# An antibody Fv against high-potential iron-sulfur protein

Target, high-potential iron-sulfur protein from Gammaproteobacteria: MEPDQSTGEQPTESSAADADADAADAQAGSQDASANETQPKLSEDSPQAKRLAYVHDADDVIASEQPRYEEGQQCTNCQLYQGTPDDEWAGCPLFAGKLVKGTGWCNAYAPRSG

Starting Fv, numbered sequentially along each chain: VH: QVQLQESGPGLVAPSQSLSITCTVSGFSRIEPISNWVRQPPGKGLEWLGMILDNGRTSYNSALKSRLSISKDNSKSQVFLKMNSLHTDDTARYYCARIDSDFDEYWGQGTTLTVSS VL: DIVLTQSPASLSASVGETVTITCRASGNIGNFLAWYQQKQGKSPQLLVYSASSLDDGVPSRFSGSGSGTQYSLKINSLQPEDFGSYYCQHDDVFLSTFGGGTKLEIK

Here is the predicted structure of the unmutated complex.
């Protein structure tokens, strides 16, 4: 008997949840905008990602182009990350309606309390 | 059609306080970044501060002791308060907002005159 | 705090000429530099973001360039509607500053 436990929380969940992203725009007012498990992942090619120099992997930051970048910075240790360090993807208020990757970085990085 | 409109008192005496409201219409989206900018007559633009959708603020370091930015998302409004006014604060005050698609919108601005 | 020094403060040019406006930053700002146009009596309008990316709808005769502390806005083949003031801006979301501006007069 088993619940298919070994596959329950595997990474594929986020890609399937992308199908429900449209519910937020159809019922934006009263809809649960915090339904973040169904939200689409932010694309590095989107205008908002480009505007803030967002990348999914902080190791891809080009330091000569990003003078505010310091090694070790990433979304999981950013004050704005709406997940725990164990969450691979979570919300960020700068990218409403989209998930950012926990290993990511953007120019608006703000460290948690110092 | 997105429109931003600033409204404020127009004329105030020195040492008093300013309160200006920026109202957004034509939107139902969250606007993550709101900025306040002023322009004295015949002079350039001066950034005053910003507020994120989650309430976090940041201010021009030269002015931050006198500034307060807040918002009311239920009314689609952002507020600028400035205390201890002096004649150098005479300017046109703009709100500028960046939406979730990172399109940038400016209001037409509202004029504040500080005169004794 | 970053200070932006813009030059020239004013210039006059004829329709069809090419002009360049420069912006010098007091420290390395990466590519976080924007250019705005402000026509008389109007609100500023974004032209260029991230040093060299044109905002939607901006004519291709405008171009931004530069890196580090030195940046430029170039306007090829000036048109009568290009008259106005131009400002550079450094904006990292939490802190922003503007250059002093350049008045462009078209003859």
């Amino acid at each position: 008997m088993e619940p298919d436990q070994s596959t329950g929380e595997q990474p594929t969940e986020s890609s399937a949840a992308d199908a429900d992203a449209d519910a937020a725009d159809a019922q934006a007012g009263s809809q649960d905008a915090s339904a973040n498990e169904t939200q689409p992942k932010l694309s590095e090619d989107s205008p908002q990602a480009k505007r803030l120099a967002y990348v999914h992997d902080a190791d891809d930051v080009i330091a000569s182009e990003q003078p505010r970048y310091e090694e070790g910075q990433q979304c999981t240790n950013c004050q704005l990350y709406q997940g725990t360090p164990d969450d691979e993807w979570a919300g960020c208020p700068l990218f409403a309606g989209k998930l950012v990757k926990g290993t990511g970085w953007c120019n608006a990085y703000a460290p948690r309390s110092g | 059609q997105v429109q931003l409109q600033e409204s404020g008192p127009g004329l105030v005496a020195p040492s008093q306080s300013l309160s200006i409201t920026c109202t957004v219409s034509g939107f139902s989206r969250i606007e993550p970044i709101s900025n306040w900018v002023r322009q004295p007559p015949g002079k350039g633009l001066e950034w005053l501060g910003m507020i994120l959708d989650n309430g976090r603020t940041s201010y021009n370091s030269a002015l931050k002791s006198r500034l307060s930015i807040s918002k009311d998302n239920s009314k689609s409004q952002v507020f600028l308060k400035m205390n201890s006014l002096h004649t150098d604060d005479t300017a046109r005050y703009y709100c500028a907002r960046i939406d979730s698609d990172f399109d940038e919108y400016w209001g037409q601005g509202t004029t504040l005159t500080v005169s004794s | 705090d970053i200070v932006l020094t813009q030059s020239p403060a004013s210039l006059s040019a004829s329709v069809g000429e090419t002009v360049t406006i420069t912006c010098r930053a007091s420290g390395n700002i990466g590519n976080f530099l924007a250019w705005y146009q402000q026509k008389q009596g109007k609100s500023p309008q974004l032209l260029v973001y991230s040093a060299s990316s044109l905002d939607d709808g901006v004519p291709s005769r405008f171009s931004g360039s530069g890196s580090g502390t030195q940046y430029s806005l170039k306007i090829n083949s000036l048109q009568p509607e290009d008259f106005g003031s131009y400002y550079c801006q450094h904006d990292d979301v939490f802190l922003s500053t503007f250059g002093g501006g350049t008045k462009l007069e078209i003859k």

All structures and binding effects described here are computed, and none is measured.

## VH E104P and VL N31S

Note on VH E104P with VL N31S: predicted affinity drops sharply. Neither original residue touches the target consistently, and the mutant has no reliable placement, so contacts do not explain the loss. Proline may distort CDR-H3, but its effect cannot be separated from the CDR-L1 change. The starting design remains the parent sequence.

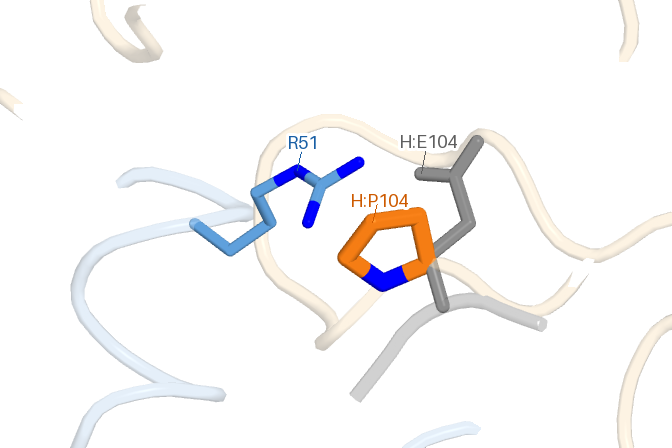
VH E104P near target R51, with the mutant overlaid on the parent pose, the old side chain gray, the new one orange and target residues blue. The close-ups each come from a single predicted structure, whose polar contacts are dashed; some don't hold up in repeat predictions, and the text doesn't count them.

## VH L52Q and VL D92S

By the model's reckoning, this mutant is a far weaker binder than the parent sequence. VH L52 in CDR-H2 originally rests on target L80 and L94, while VL D92 in CDR-L3 forms a salt bridge with target R68. The mutant finds no dependable pose. Putting an amide against leucines or removing the charge pair could each be responsible.

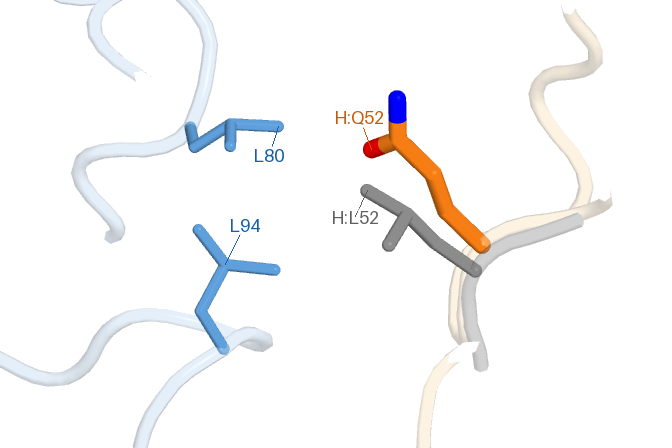
VH L52Q with target L80 and L94, the mutant overlaid on the parent pose.

## VH S100N

Judged against the parent sequence, the VH S100N mutant's predicted hold is about the same. In CDR-H3, serine grazes target Q48, whereas asparagine lies against target A96. This exchange of small polar residues seems to matter little and is not kept.

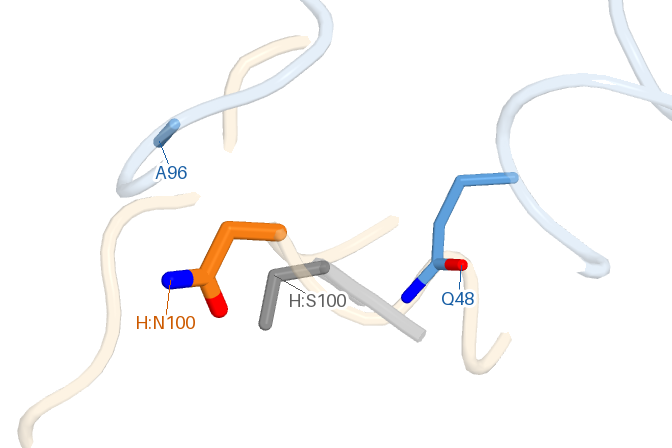
VH S100N with target Q48 and A96.

## VH F102Y and VL S50Y

Together, these changes are predicted to leave the Fv about as able to bind. VH F102 in CDR-H3 lies against helical target residues Q48, R51 and L52. Tyrosine retains Q48 and R51, loses L52 and hydrogen-bonds to the target L94 backbone. In CDR-L2, VL Y50 meets target K50, where serine only brushed R51.

The pose moves, separating VH N54 from target P93 and VL N28 from target P67. Gains and losses may cancel, and the parent sequence stays.

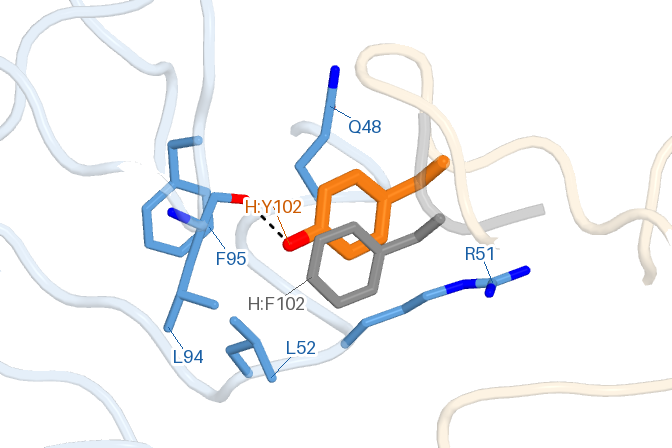
VH F102Y with target Q48, R51, L52, L94 and F95.

## VL G30L

Note on VL G30L: computed affinity falls. This CDR-L1 glycine skims target E65 and P67, and leucine presses against P67 and R68. The Fv shifts, losing the packing of VH L52 on target L80, VL N28 on P67 and VL D92 on R68. The added bulk seems to displace more useful contacts, and glycine stays.

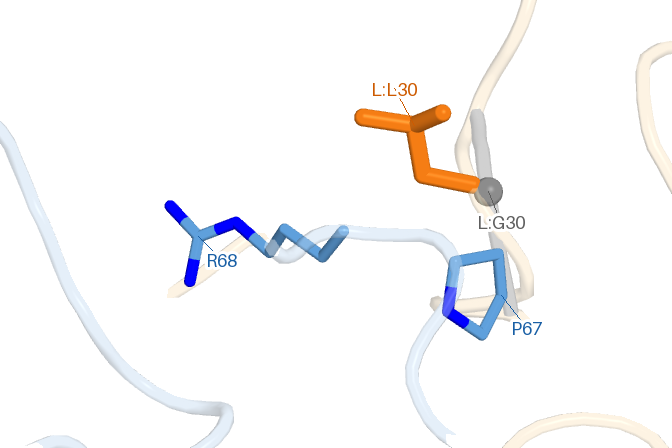
VL G30L with target P67 and R68, the earlier binder overlaid on the new pose.

## VL D92W

The model rates VL D92W a far stronger binder than the parent sequence. Tryptophan gives up the salt bridge to target R68 but still lies against that residue, and also packs against target N107, hydrogen-bonding to its side chain and backbone. In the adjusted pose, VL N28 bonds to the target S64 backbone and VL H90 to R68.

An indole offers both a broad face and a hydrogen-bond donor, which probably suits this site better than a negative charge does. This mutant becomes the parent sequence.

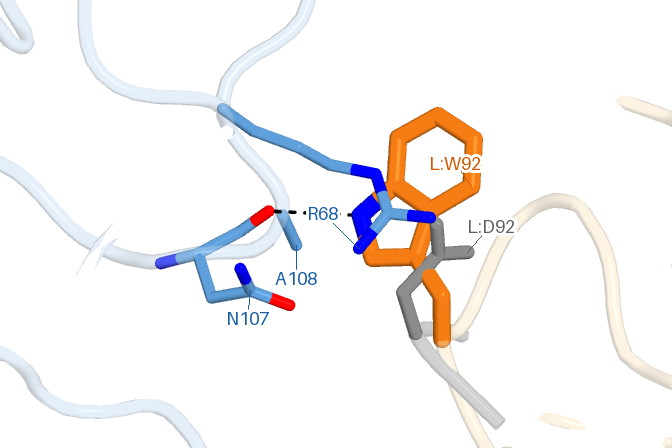
VL D92W with target R68, N107 and A108, the earlier binder overlaid on the new pose.

## VL F94I

Against the new parent sequence, VL F94I has a much looser predicted hold. The CDR-L3 phenylalanine covers target A108 and A110, while isoleucine hardly reaches Q79 and A110. The shifted pose adds contacts, including a hydrogen bond from VH D101 to target Q48. However, VH P32 leaves target L94, VH L52 leaves L80, and VL N28 loses its S64 bond. A shorter, branched side chain apparently cannot replace the ring, so F94 stays.

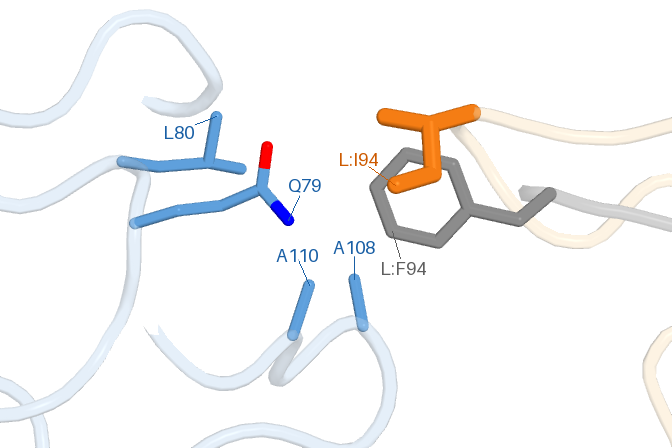
VL F94I with target Q79, L80, A108 and A110.

## VH N54D

VH N54D is expected to leave the Fv less able to bind. In CDR-H2, asparagine lightly touches target L80 and P93, and aspartate sits more fully on P93. The pose shifts, adding nonpolar contacts elsewhere but breaking the bond from VL N28 to target S64. A charge beside this nonpolar patch may cost more than the packing returns. The change is dropped.

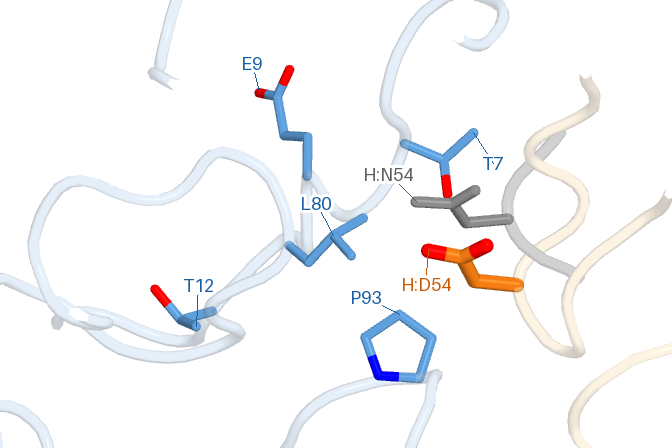
VH N54D with target T7, E9, T12, L80 and P93.

## VH F102L

Note on VH F102L: modelled affinity falls steeply. Leucine keeps phenylalanine's packing against target Q48, R51 and L52 and its backbone hydrogen bond to R51, so local contacts do not explain the result. As the pose moves, VH P32 loses target L94 and VL W92 loses its bond to the N107 side chain. The ring may help position the whole Fv, and it is retained.

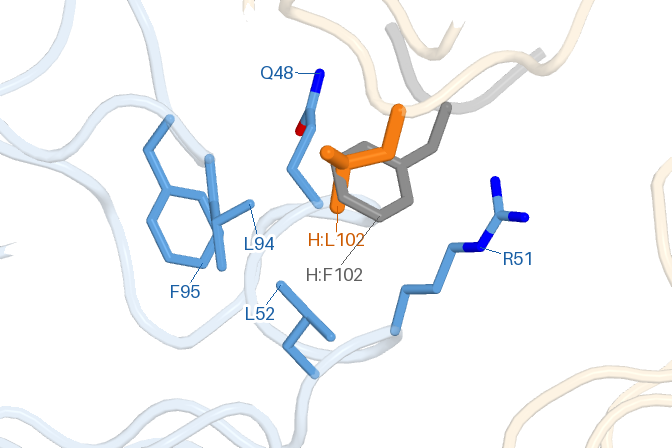
VH F102L with target Q48, R51, L52, L94 and F95.

## VL G30I

In the model, VL G30I is a far weaker binder than the parent sequence. Isoleucine packs against target E65, Q66 and P67, where glycine made only glancing contact. The Fv moves and VL W92 gains target A108, but the VL N28 bond to S64, the VL H90 bond to R68 and VL F94 packing on A110 disappear. As with leucine, bulk seems to disturb neighboring interactions, and glycine stays.

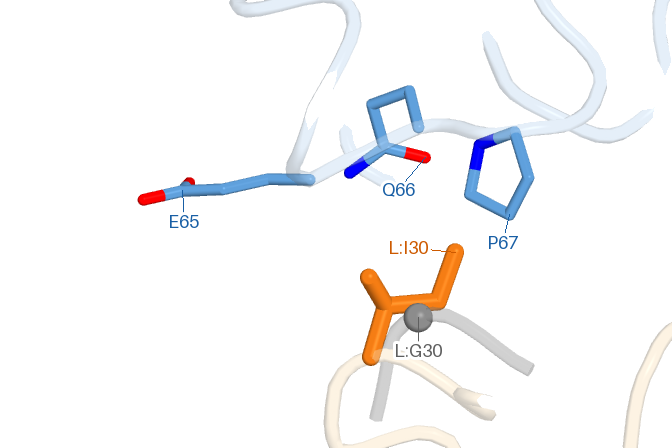
VL G30I with target E65, Q66 and P67.

## VH I33A and VH G55L

Compared with the parent sequence, this mutant's computed hold is much looser. VH I33 in CDR-H1 rests on target L94, a contact alanine does not maintain. Neither glycine nor leucine at VH 55 steadily touches the target. The pose shifts, bringing VL F32 onto target R51. Lost packing or strain in CDR-H2 could account for the result, and neither change is kept.

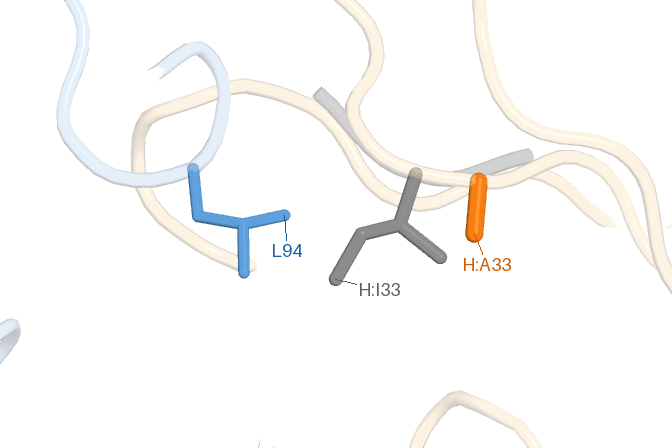
VH I33A with target L94.

## VL F32E and VL W92D

This pair is predicted to leave the Fv less able to bind. VL F32 in CDR-L1 packs against target L52, Q66 and N107, and glutamate trades this for a salt bridge to R68. Aspartate at VL 92 only grazes R68 and A108, losing tryptophan's bonds to N107. In the shifted pose, the VL N28 and H90 hydrogen bonds and VL F94 packing on target A110 also go. Charge pairing again seems a poor substitute for aromatic coverage, and the parent sequence stands.

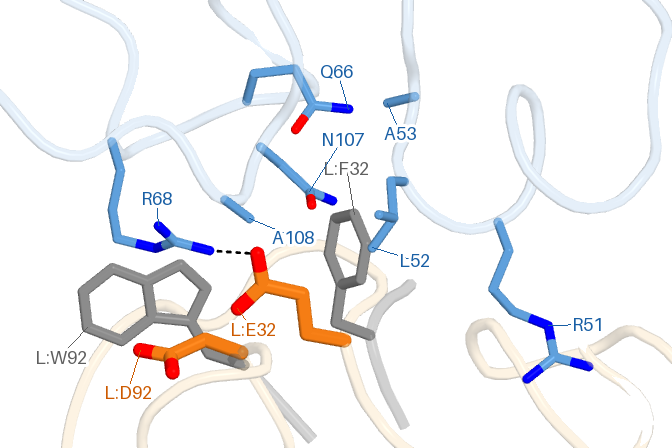
VL F32E and W92D with target R51, L52, A53, Q66, R68, N107 and A108.

## VL F94W

Note on VL F94W: predicted affinity improves. With some movement of the pose, tryptophan preserves packing on target A108 and A110, reaches L80 and hydrogen-bonds to the A108 backbone. Alongside the isoleucine result, this suggests that the small alanines leave room for a broad ring and access to the backbone. This mutant becomes the parent sequence.

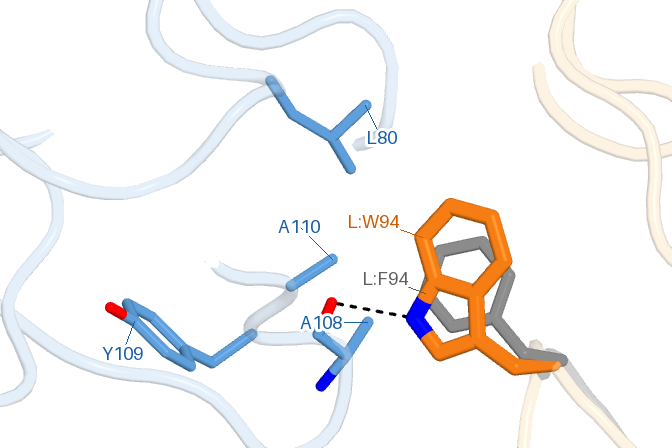
VL F94W with target L80, A108, Y109 and A110.

## VH P32I and VH D53S

By the model's reckoning, this mutant binds more strongly than the parent sequence. VH I32 in CDR-H1 packs against target L94, as proline did. VH S53 in CDR-H2 brushes target P93, where aspartate had no stable contact, and VH L52 loses L94. These small differences do not clearly explain the gain. A better nonpolar fit or removal of a charge may help, but neither change is tested alone. Both are carried forward.

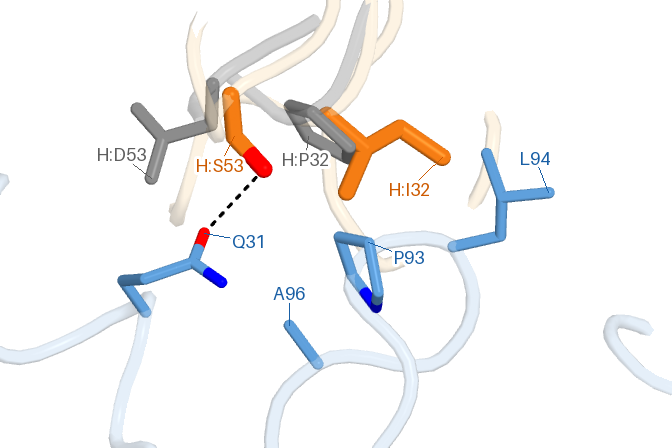
VH P32I and D53S with target Q31, P93, L94 and A96, the earlier binder overlaid on the new pose.

## VH D101L and VL S50R

Judged against the parent sequence, this mutant's predicted hold is far looser. VH D101 and VL S50 only skim target Q48 and R51, respectively, and the mutant has no reliable placement. Arginine might be repelled by target K50 and R51, or leucine might disturb CDR-H3. Neither is kept.

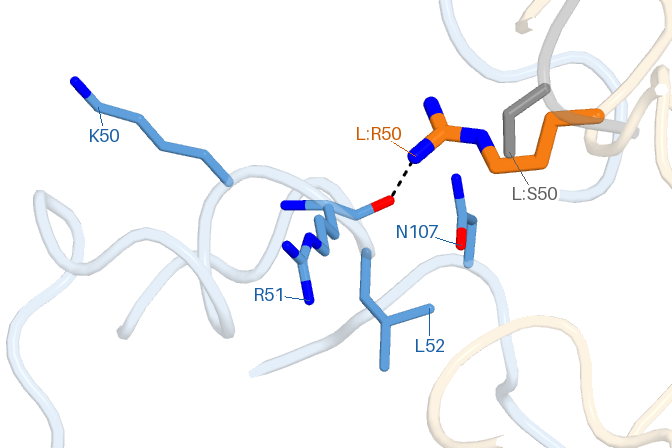
VL S50R with target K50, R51, L52 and N107, the mutant overlaid on the parent pose.

## VH R97Q and VL F32T

These changes are expected to leave the Fv about as able to bind. VH 97 in CDR-H3 has no lasting target contact with either residue. VL F32 packs against target L52, A53 and N107, whereas threonine only grazes R68 and N107. The pose shifts, and VL N28 loses its S64 bond and VL W92 its N107 packing. The contacts do not explain why these losses are tolerated, and the parent sequence stays.

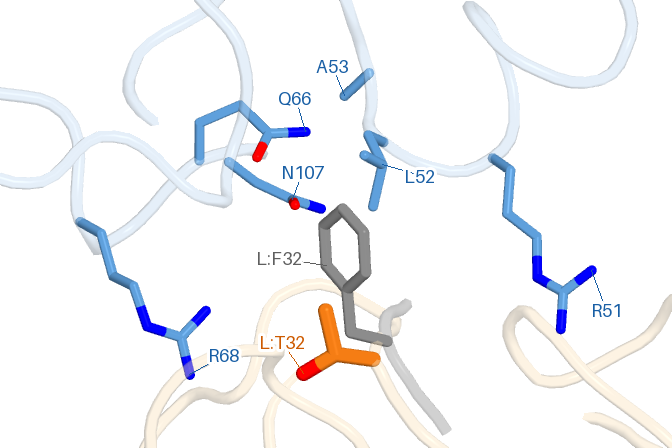
VL F32T with target R51, L52, A53, Q66, R68 and N107.

## The final sequence

The best design carries VH P32I and D53S with VL D92W and F94W. It is predicted to bind far better than the start, with a confidently modelled interface.

Final Fv: VH: QVQLQESGPGLVAPSQSLSITCTVSGFSRIEIISNWVRQPPGKGLEWLGMILSNGRTSYNSALKSRLSISKDNSKSQVFLKMNSLHTDDTARYYCARIDSDFDEYWGQGTTLTVSS VL: DIVLTQSPASLSASVGETVTITCRASGNIGNFLAWYQQKQGKSPQLLVYSASSLDDGVPSRFSGSGSGTQYSLKINSLQPEDFGSYYCQHDWVWLSTFGGGTKLEIK

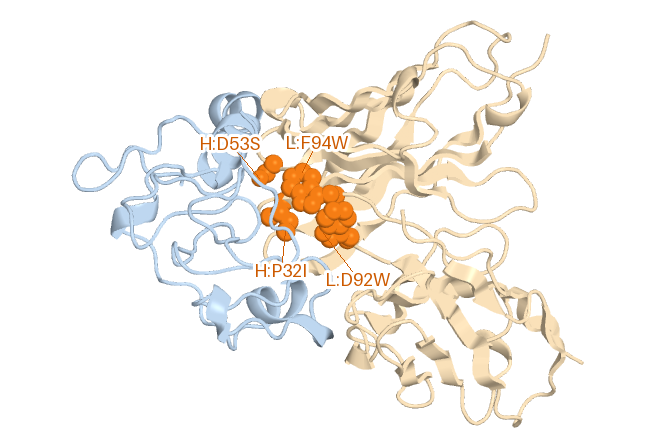
The final complex, with the target pale blue, the Fv pale orange and side chains that differ from the start as orange spheres.

## What this target wants

The predictions favor tryptophan at VL 92 and 94, covering target R68, N107, L80, A108 and A110 while hydrogen-bonding to the backbone. They favor an aromatic ring at VH 102 against the Q48, R51 and L52 helix, and glycine at VL 30, which appears to let VL N28 and H90 bond to target S64 and R68.

Target L80, P93 and L94 seem to suit nonpolar VH 32, 33 and 52 with uncharged VH 53 and 54, though most of that evidence comes from paired changes. VL F32 contributes packing, but its ring may be dispensable.

The predictions argue against bulk at VL 30, aliphatic replacements at VL 94 or VH 102, aspartate at VH 54, and trading aromatic coverage for a salt bridge to target R68.